Side-chain changes in a minibinder against a clostridial DUF2691 protein

The target, a DUF2691 domain-containing protein from Clostridium, has this sequence: MKNIGIYFDFSNLVDNPLLTILNPISCELYNWEIFSNDIHLIGNDGKLVNDLLFNNIHFIDGETFYSTIKNSDYYLIFAGFNAFPKDKTYEHVGKYDKFLNSNCEIVIDIYDSVYTTILCKNAILLEEIYKNAIKNNFSKVRYLTDDDIRSNPYAIYA

The starting design is an 87-residue minibinder: GLRPILDLAEELLEILESDDGPDYERIQDLIDRMADHAAELVARSDDIDYQSAEFLVEKIRDVRDPEERLKEARKLHRYLRRRVAEQ

Backbone model:
Amino acid sequence: MKNIGIYFDFSNLVDNPLLTILNPISCELYNWEIFSNDIHLIGNDGKLVNDLLFNNIHFIDGETFYSTIKNSDYYLIFAGFNAFPKDKTYEHVGKYDKFLNSNCEIVIDIYDSVYTTILCKNAILLEEIYKNAIKNNFSKVRYLTDDDIRSNPYAIYA
Amino acid sequence: GLRPILDLAEELLEILESDDGPDYERIQDLIDRMADHAAELVARSDDIDYQSAEFLVEKIRDVRDPEERLKEARKLHRYLRRRVAEQ
Repeated sequence: MKNIGIYFDFSNLVDNPLLTILNPISCELYNWEIFSNDIHLIGNDGKLVNDLLFNNIHFIDGETFYSTIKNSDYYLIFAGFNAFPKDKTYEHVGKYDKFLNSNCEIVIDIYDSVYTTILCKNAILLEEIYKNAIKNNFSKVRYLTDDDIRSNPYAIYA
Repeated sequence: GLRPILDLAEELLEILESDDGPDYERIQDLIDRMADHAAELVARSDDIDYQSAEFLVEKIRDVRDPEERLKEARKLHRYLRRRVAEQ
């Protein structure tokens, strides 16, 4: 089976973990849908505040997406991002079959502060995302196939 | 800990997923009780999981659309279930 994604454990304990995950991805080449956004900003006292990293934002250009992540202190509970090439039309994607049949090229789905699933249609970029996860010592890094996604009770877009 | 909030969230989901007409009074009571428990936990501890639970409960309280409320309740339930199981 062809690899369509990777899994690894997410951690809020590293500095700016989303920035680390995004390192091999040129975010500016995409427009991004934010389909899940329980990503709370951290206040001056170190406590979570009600303000979200992407408050009331559903679609965002890649430059702003990247700079917002880079310049913020946050704690991630649930997060979901769909990437669409800038030269393609984009729409809401909320199911695996629609991901496969749409212009969406990359999905990042972080569930319950731990379970990270990244889908990527481009095999070369998927390999770079895998190598980046290994380089940064993420736990339980493994490739995922179509069968893995379909058989997973914690299916992406859950 | 988080068990009392989990028990209330499970009861809330049974109501929200039911084919019967919504019992808005019971729904509000369950949400308020979850919020009270979460506030008590946060008042006594800086535990990040307690803070997270409080925000997830408040999101359920703030959402007006029934379908969005069900989605948020499911997220809270999934979050709590894992953490209670790990205790």

The site combines strands and loops. The target's strands present D38, H40, Y75, I77, F78, Y111, V114 and Y115, and its loops add K47 through N50 and D112. The binder meets this surface mainly with helices 3 and 4. All structures and binding outcomes here come from computation, not from measurement. Each mutant is made from, and compared with, the best design so far, which we call the baseline.

1. We begin in the binder's helix 3 with F55→N. The phenylalanine lies against the target's H40, L48, V49 and N50. Predicted affinity is much lower. Asparagine touches only H40, and the binder's R82 also loses its hydrogen bond to the backbone of target D112. The short side chain probably cannot reach across to the loop.

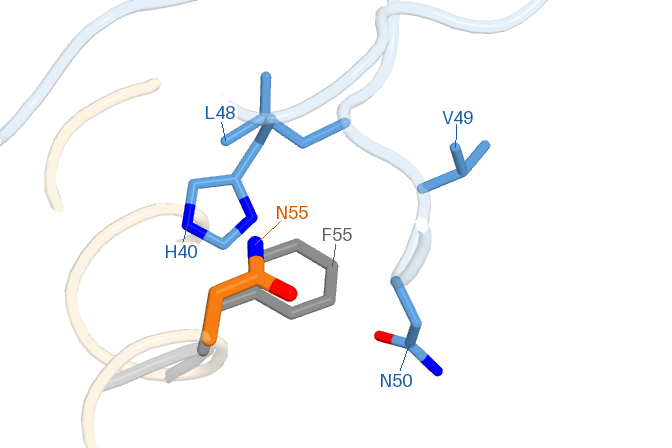
F55→N beside target H40, L48, V49 and N50, with the old side chain gray, the new one orange and target residues blue. Dashes in these pictures mark polar contacts in a single prediction; a bond that most other predictions lack is treated as absent in the text.

2. This mutant pairs L56→Y in helix 3 with R83→H in helix 4. The leucine rests on the target's I77 and F78, and the arginine forms a salt bridge with its D112. The pair is strongly disfavored by the calculation, which finds no reliable bound arrangement. Crowding by tyrosine or loss of the arginine's charge could be responsible, and we cannot separate them.

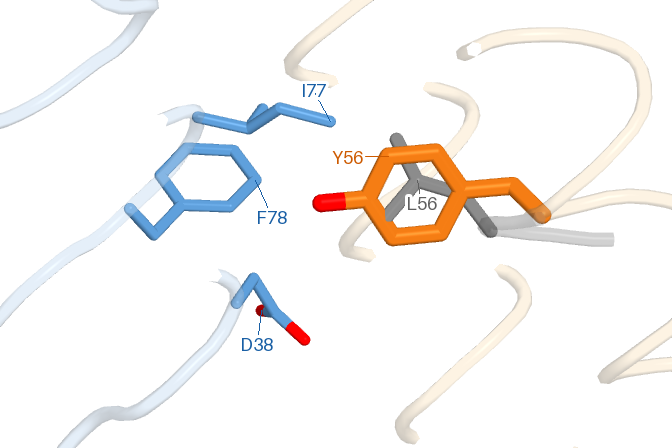
L56→Y with target D38, I77 and F78.

3. Next is K59→F, replacing a helix 3 lysine that makes a salt bridge with target D38. Predicted binding is greatly reduced, and the binder cannot be placed with confidence. A likely reason is that a nonpolar ring offers the aspartate neither a countercharge nor a hydrogen bond.

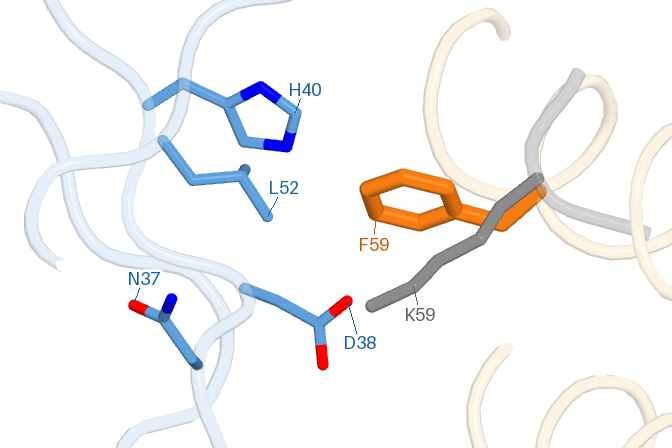
K59→F with target N37, D38, H40 and L52.

4. With L56→G we remove the side chain that covers the target's I77 and F78. This is predicted to destabilize the complex severely, and no dependable model emerges. Glycine presumably leaves that hydrophobic patch uncovered, and its flexibility may also weaken helix 3.

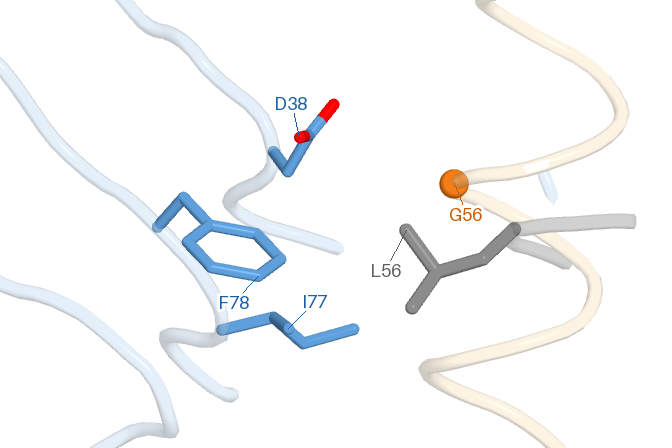
L56→G with target D38, I77 and F78.

5. Now take two neighbors in helix 4, R78→M and Y79→F, which contact the target's Y111 and I77, respectively. Predicted affinity is higher, and both changes enter the baseline. Methionine keeps the Y111 contact, while F79 touches the target's F78 as well as I77. Shedding a charge and a hydroxyl plausibly suits this hydrophobic surface, though neither change can be credited alone.

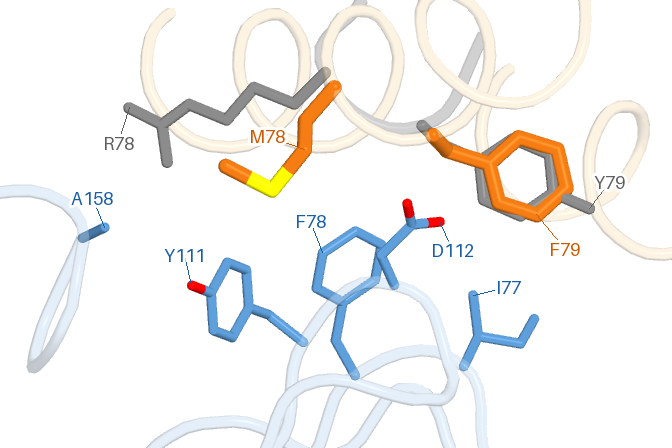
R78→M and Y79→F with target I77, F78, Y111, D112 and A158.

6. K75→M alters a helix 4 lysine that both pairs with target D38 and leans on target F78. The calculation disfavors it by a wide margin. Methionine retains the packing but loses the salt bridge, suggesting that the charge is what matters. The binder's own E72 lies near D38, so the lysine may also offset repulsion between the two acids.

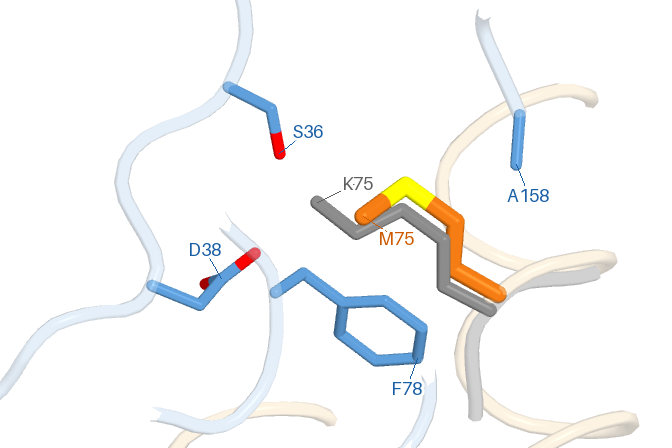
K75→M with target S36, D38, F78 and A158.

7. One helical turn away is K71→F, where the lysine only grazes the target's F35 and A158. Predicted affinity is lower. The ring merely brushes A158, and the binder's M78 picks up target Y154. These contacts do not explain the decline.

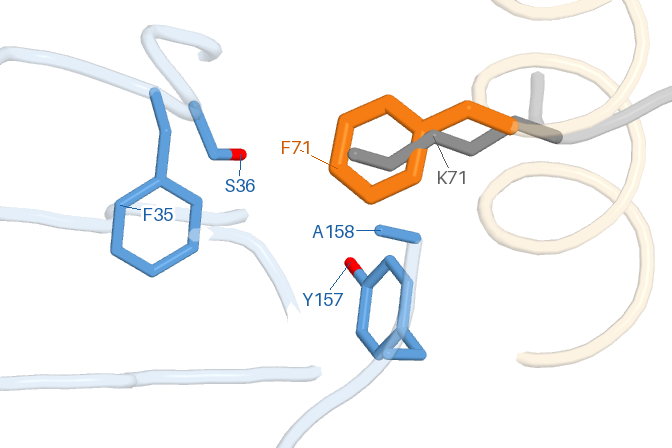
K71→F with target F35, S36, Y157 and A158.

8. We return to the phenylalanine over the target's H40, L48, V49 and N50, this time with F55→R. The change is predicted to improve binding, so it joins the baseline. Arginine gives up V49, but packs against the others and hydrogen-bonds to N50. The binder's K59 also gains a hydrogen bond to the backbone of target N37. Unlike asparagine, arginine seems long enough to span this patch while bringing a polar tip to it.

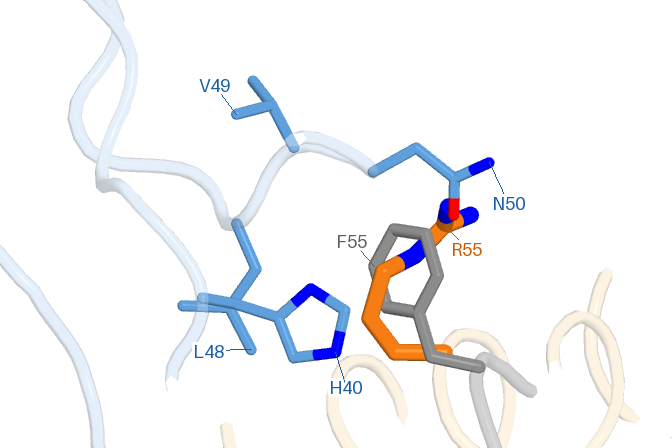
F55→R with target H40, L48, V49 and N50.

9. Q51→L and K59→H come together in helix 3. The glutamine lies along the target's K47 and L48 and hydrogen-bonds to the L48 backbone, while the lysine engages its N37 and D38. Predicted binding falls sharply, with no trustworthy placement of the binder. Leucine's side chain cannot hydrogen-bond, and histidine is shorter than lysine and mostly uncharged, so either could be the cause.

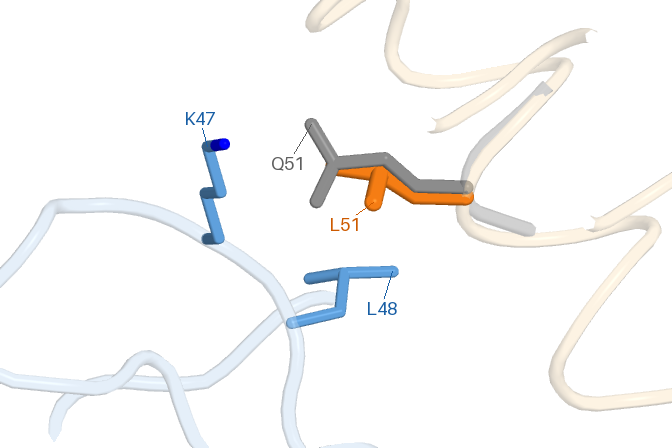
Q51→L with target K47 and L48, the mutant overlaid on the earlier design's pose.

10. Consider R82→W in helix 4. This arginine holds target D112 through a salt bridge and a backbone hydrogen bond, and it rests against target Y115. The change is predicted to impair binding badly, and the bound arrangement becomes uncertain. Tryptophan could in principle pack against a tyrosine, but it has no charge to offer D112.

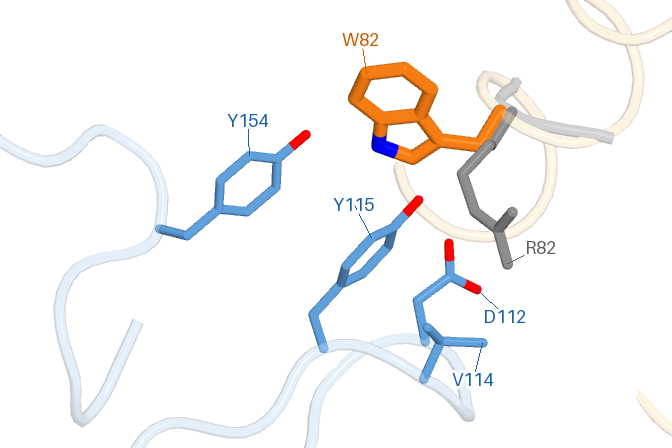
R82→W with target D112, V114, Y115 and Y154.

11. R82→F puts a smaller ring in place of the same partner of target D112 and Y115. Predicted affinity is again far lower, without a convincing model of the complex. Tryptophan's extra bulk is therefore unlikely to be the whole story, since both rings sacrifice the salt bridge.

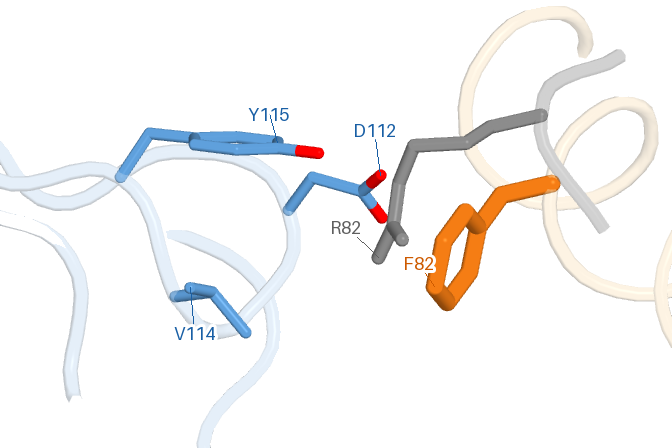
R82→F with target D112, V114 and Y115.

12. L56→I exchanges one isomer for another. In the current baseline, the leucine touches the target's D38, I77 and F78. Predicted binding is greatly reduced. Isoleucine keeps only I77, and the binder's K59 no longer packs against D38. Isoleucine branches closer to the backbone, so this position appears to need leucine's shape as well as its hydrophobicity.

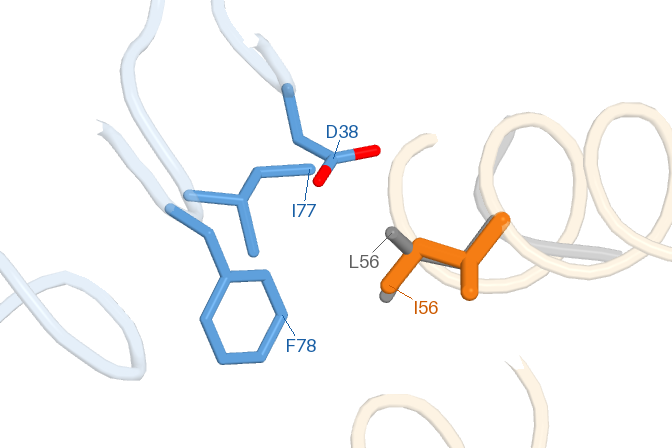
L56→I with target D38, I77 and F78.

13. With R82→Q, a neutral polar side chain replaces the arginine that meets target D112 and Y115. The calculation strongly disfavors it and yields no clear binding arrangement. Glutamine can donate hydrogen bonds, yet it fares poorly just as the rings do. The likely requirement is arginine's positive charge, together with its reach.

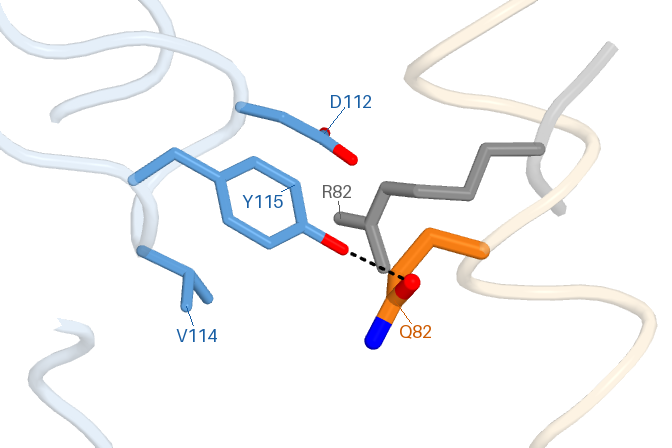
R82→Q with target D112, V114 and Y115.

14. K59→N shortens the lysine that pairs with target D38 and bonds to the target's N37 backbone. This is predicted to destabilize the complex substantially. Asparagine hydrogen-bonds to D38 but makes neither original interaction. Nearby, the binder's R55 loses its packing on target N50, and its L56 loses target D38 and I77. As with the other replacements here, a neutral side chain seems a poor substitute for a long, charged one.

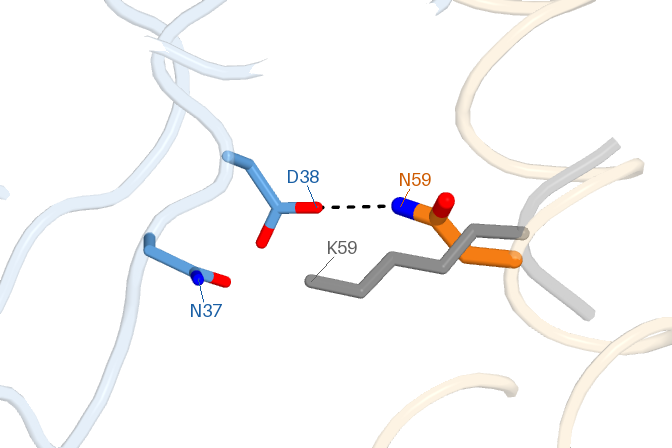
K59→N with target N37 and D38.

15. In helix 4 we combine F79→I and R83→Q. The phenylalanine covers the target's I77 and F78, and the arginine pairs with its D112. Predicted affinity is much lower. Isoleucine keeps those contacts and adds D112, but glutamine finds no lasting partner. The binder's L56 also loses target D38 and F78, and its K59 loses the bond to target N37. The missing salt bridge is a reasonable suspect, although the smaller side chain at 79 may contribute.

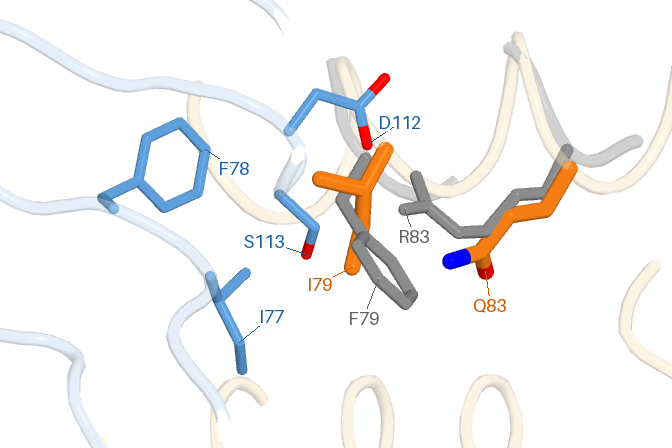
F79→I and R83→Q with target I77, F78, D112 and S113.

16. Here R55→Y accompanies K71→W. The arginine spans the target's H40, L48 and N50, whereas the lysine just skims its A158. Together they are predicted to impair binding severely. Tyrosine keeps H40 but trades L48 and N50 for target L52 and D38, hydrogen-bonding to the latter. Tryptophan makes no stable contact. The binder's M78 gains target D112, but its Q51 loses target K47 and its L56 loses target D38 and I77. Helix 3 may be seated less well, though we cannot assign that to either change.

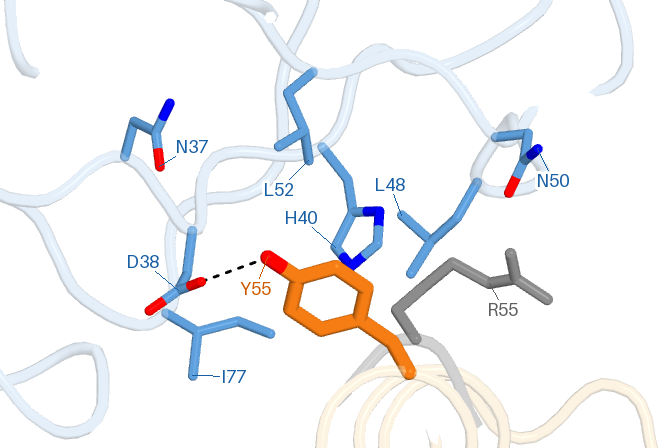
R55→Y with target N37, D38, H40, L48, N50, L52 and I77.

17. M78→F replaces the helix 4 methionine that touches the target's Y111 and Y154. Predicted binding is improved, and this becomes the baseline. The ring gives up Y154 and lies against target Y111, D112 and Y115. The binder's K75 now reaches Y111 too, and its F79 reaches D112. A broad, rigid ring probably fits this tyrosine-rich surface more snugly than a flexible chain.

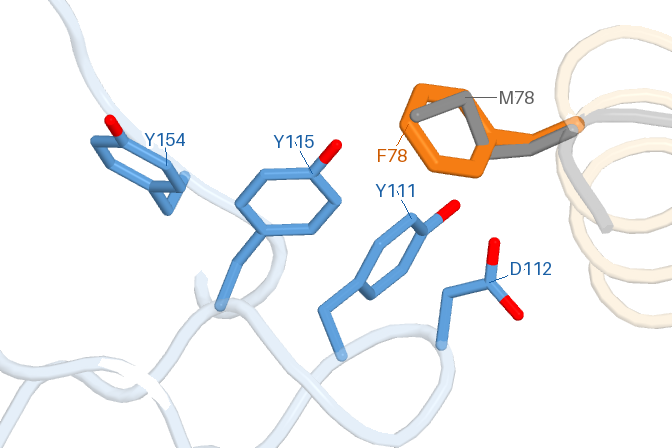
M78→F with target Y111, D112, Y115 and Y154.

18. E58→L changes a helix 3 glutamate that makes only glancing contact with target N50. Predicted binding is essentially unchanged, so the baseline stands. Leucine has no persistent partner, although the binder's R55 picks up target V49. This position seems too peripheral for the swap to matter.

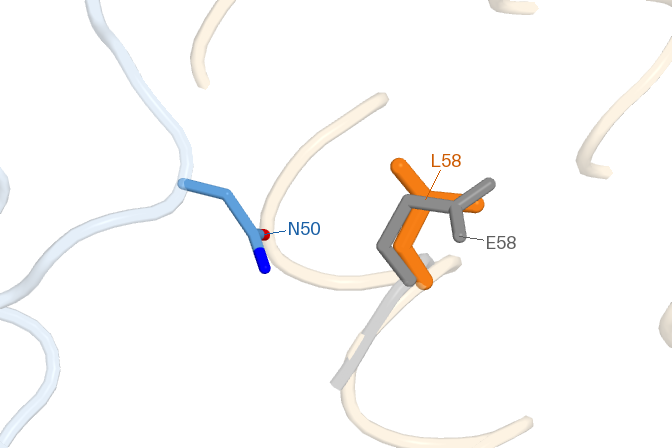
E58→L with target N50.

The best design overall is mutant 17, carrying F55→R, R78→F and Y79→F. Its predicted affinity is much higher than that of the start, and its interface is modelled with confidence.

Its sequence is: GLRPILDLAEELLEILESDDGPDYERIQDLIDRMADHAAELVARSDDIDYQSAERLVEKIRDVRDPEERLKEARKLHFFLRRRVAEQ

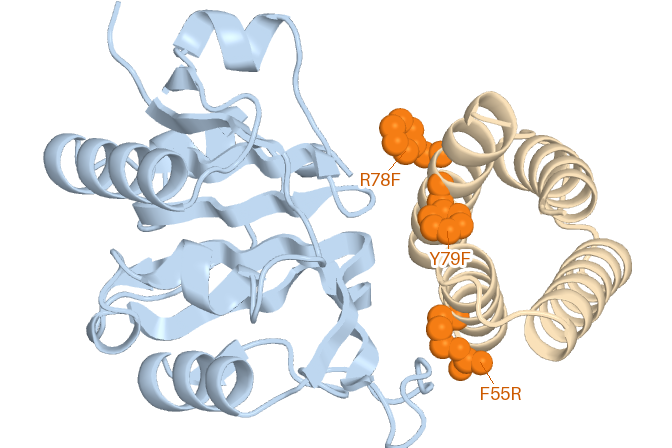
The whole final complex, with the target pale blue, the binder pale orange and the side chains that differ from the start as orange spheres.

So what does this target want? The predictions favor long, positively charged side chains at its aspartates: binder K59 and K75 at D38, and binder R82 at D112. Binder R83 also pairs with D112, and Q51 bonds to the target's L48 backbone. Both seem worth keeping, though neither was changed alone.

Between these charges, the predictions favor closely fitted hydrophobic packing. That means leucine at binder position 56 over the target's I77 and F78, and phenylalanine at binder position 78 against its Y111 and Y115. Phenylalanine at 79 covers target I77, although its benefit was seen only in combination. At binder position 55, arginine is favored, reaching target H40 and L48 while hydrogen-bonding to N50.

The predictions argue against neutralizing the salt bridges to D38 and D112, shrinking or reshaping binder L56, or putting a short side chain at 55. They also offer no reward for hydrophobic side chains at the binder's marginal positions, 58 and 71.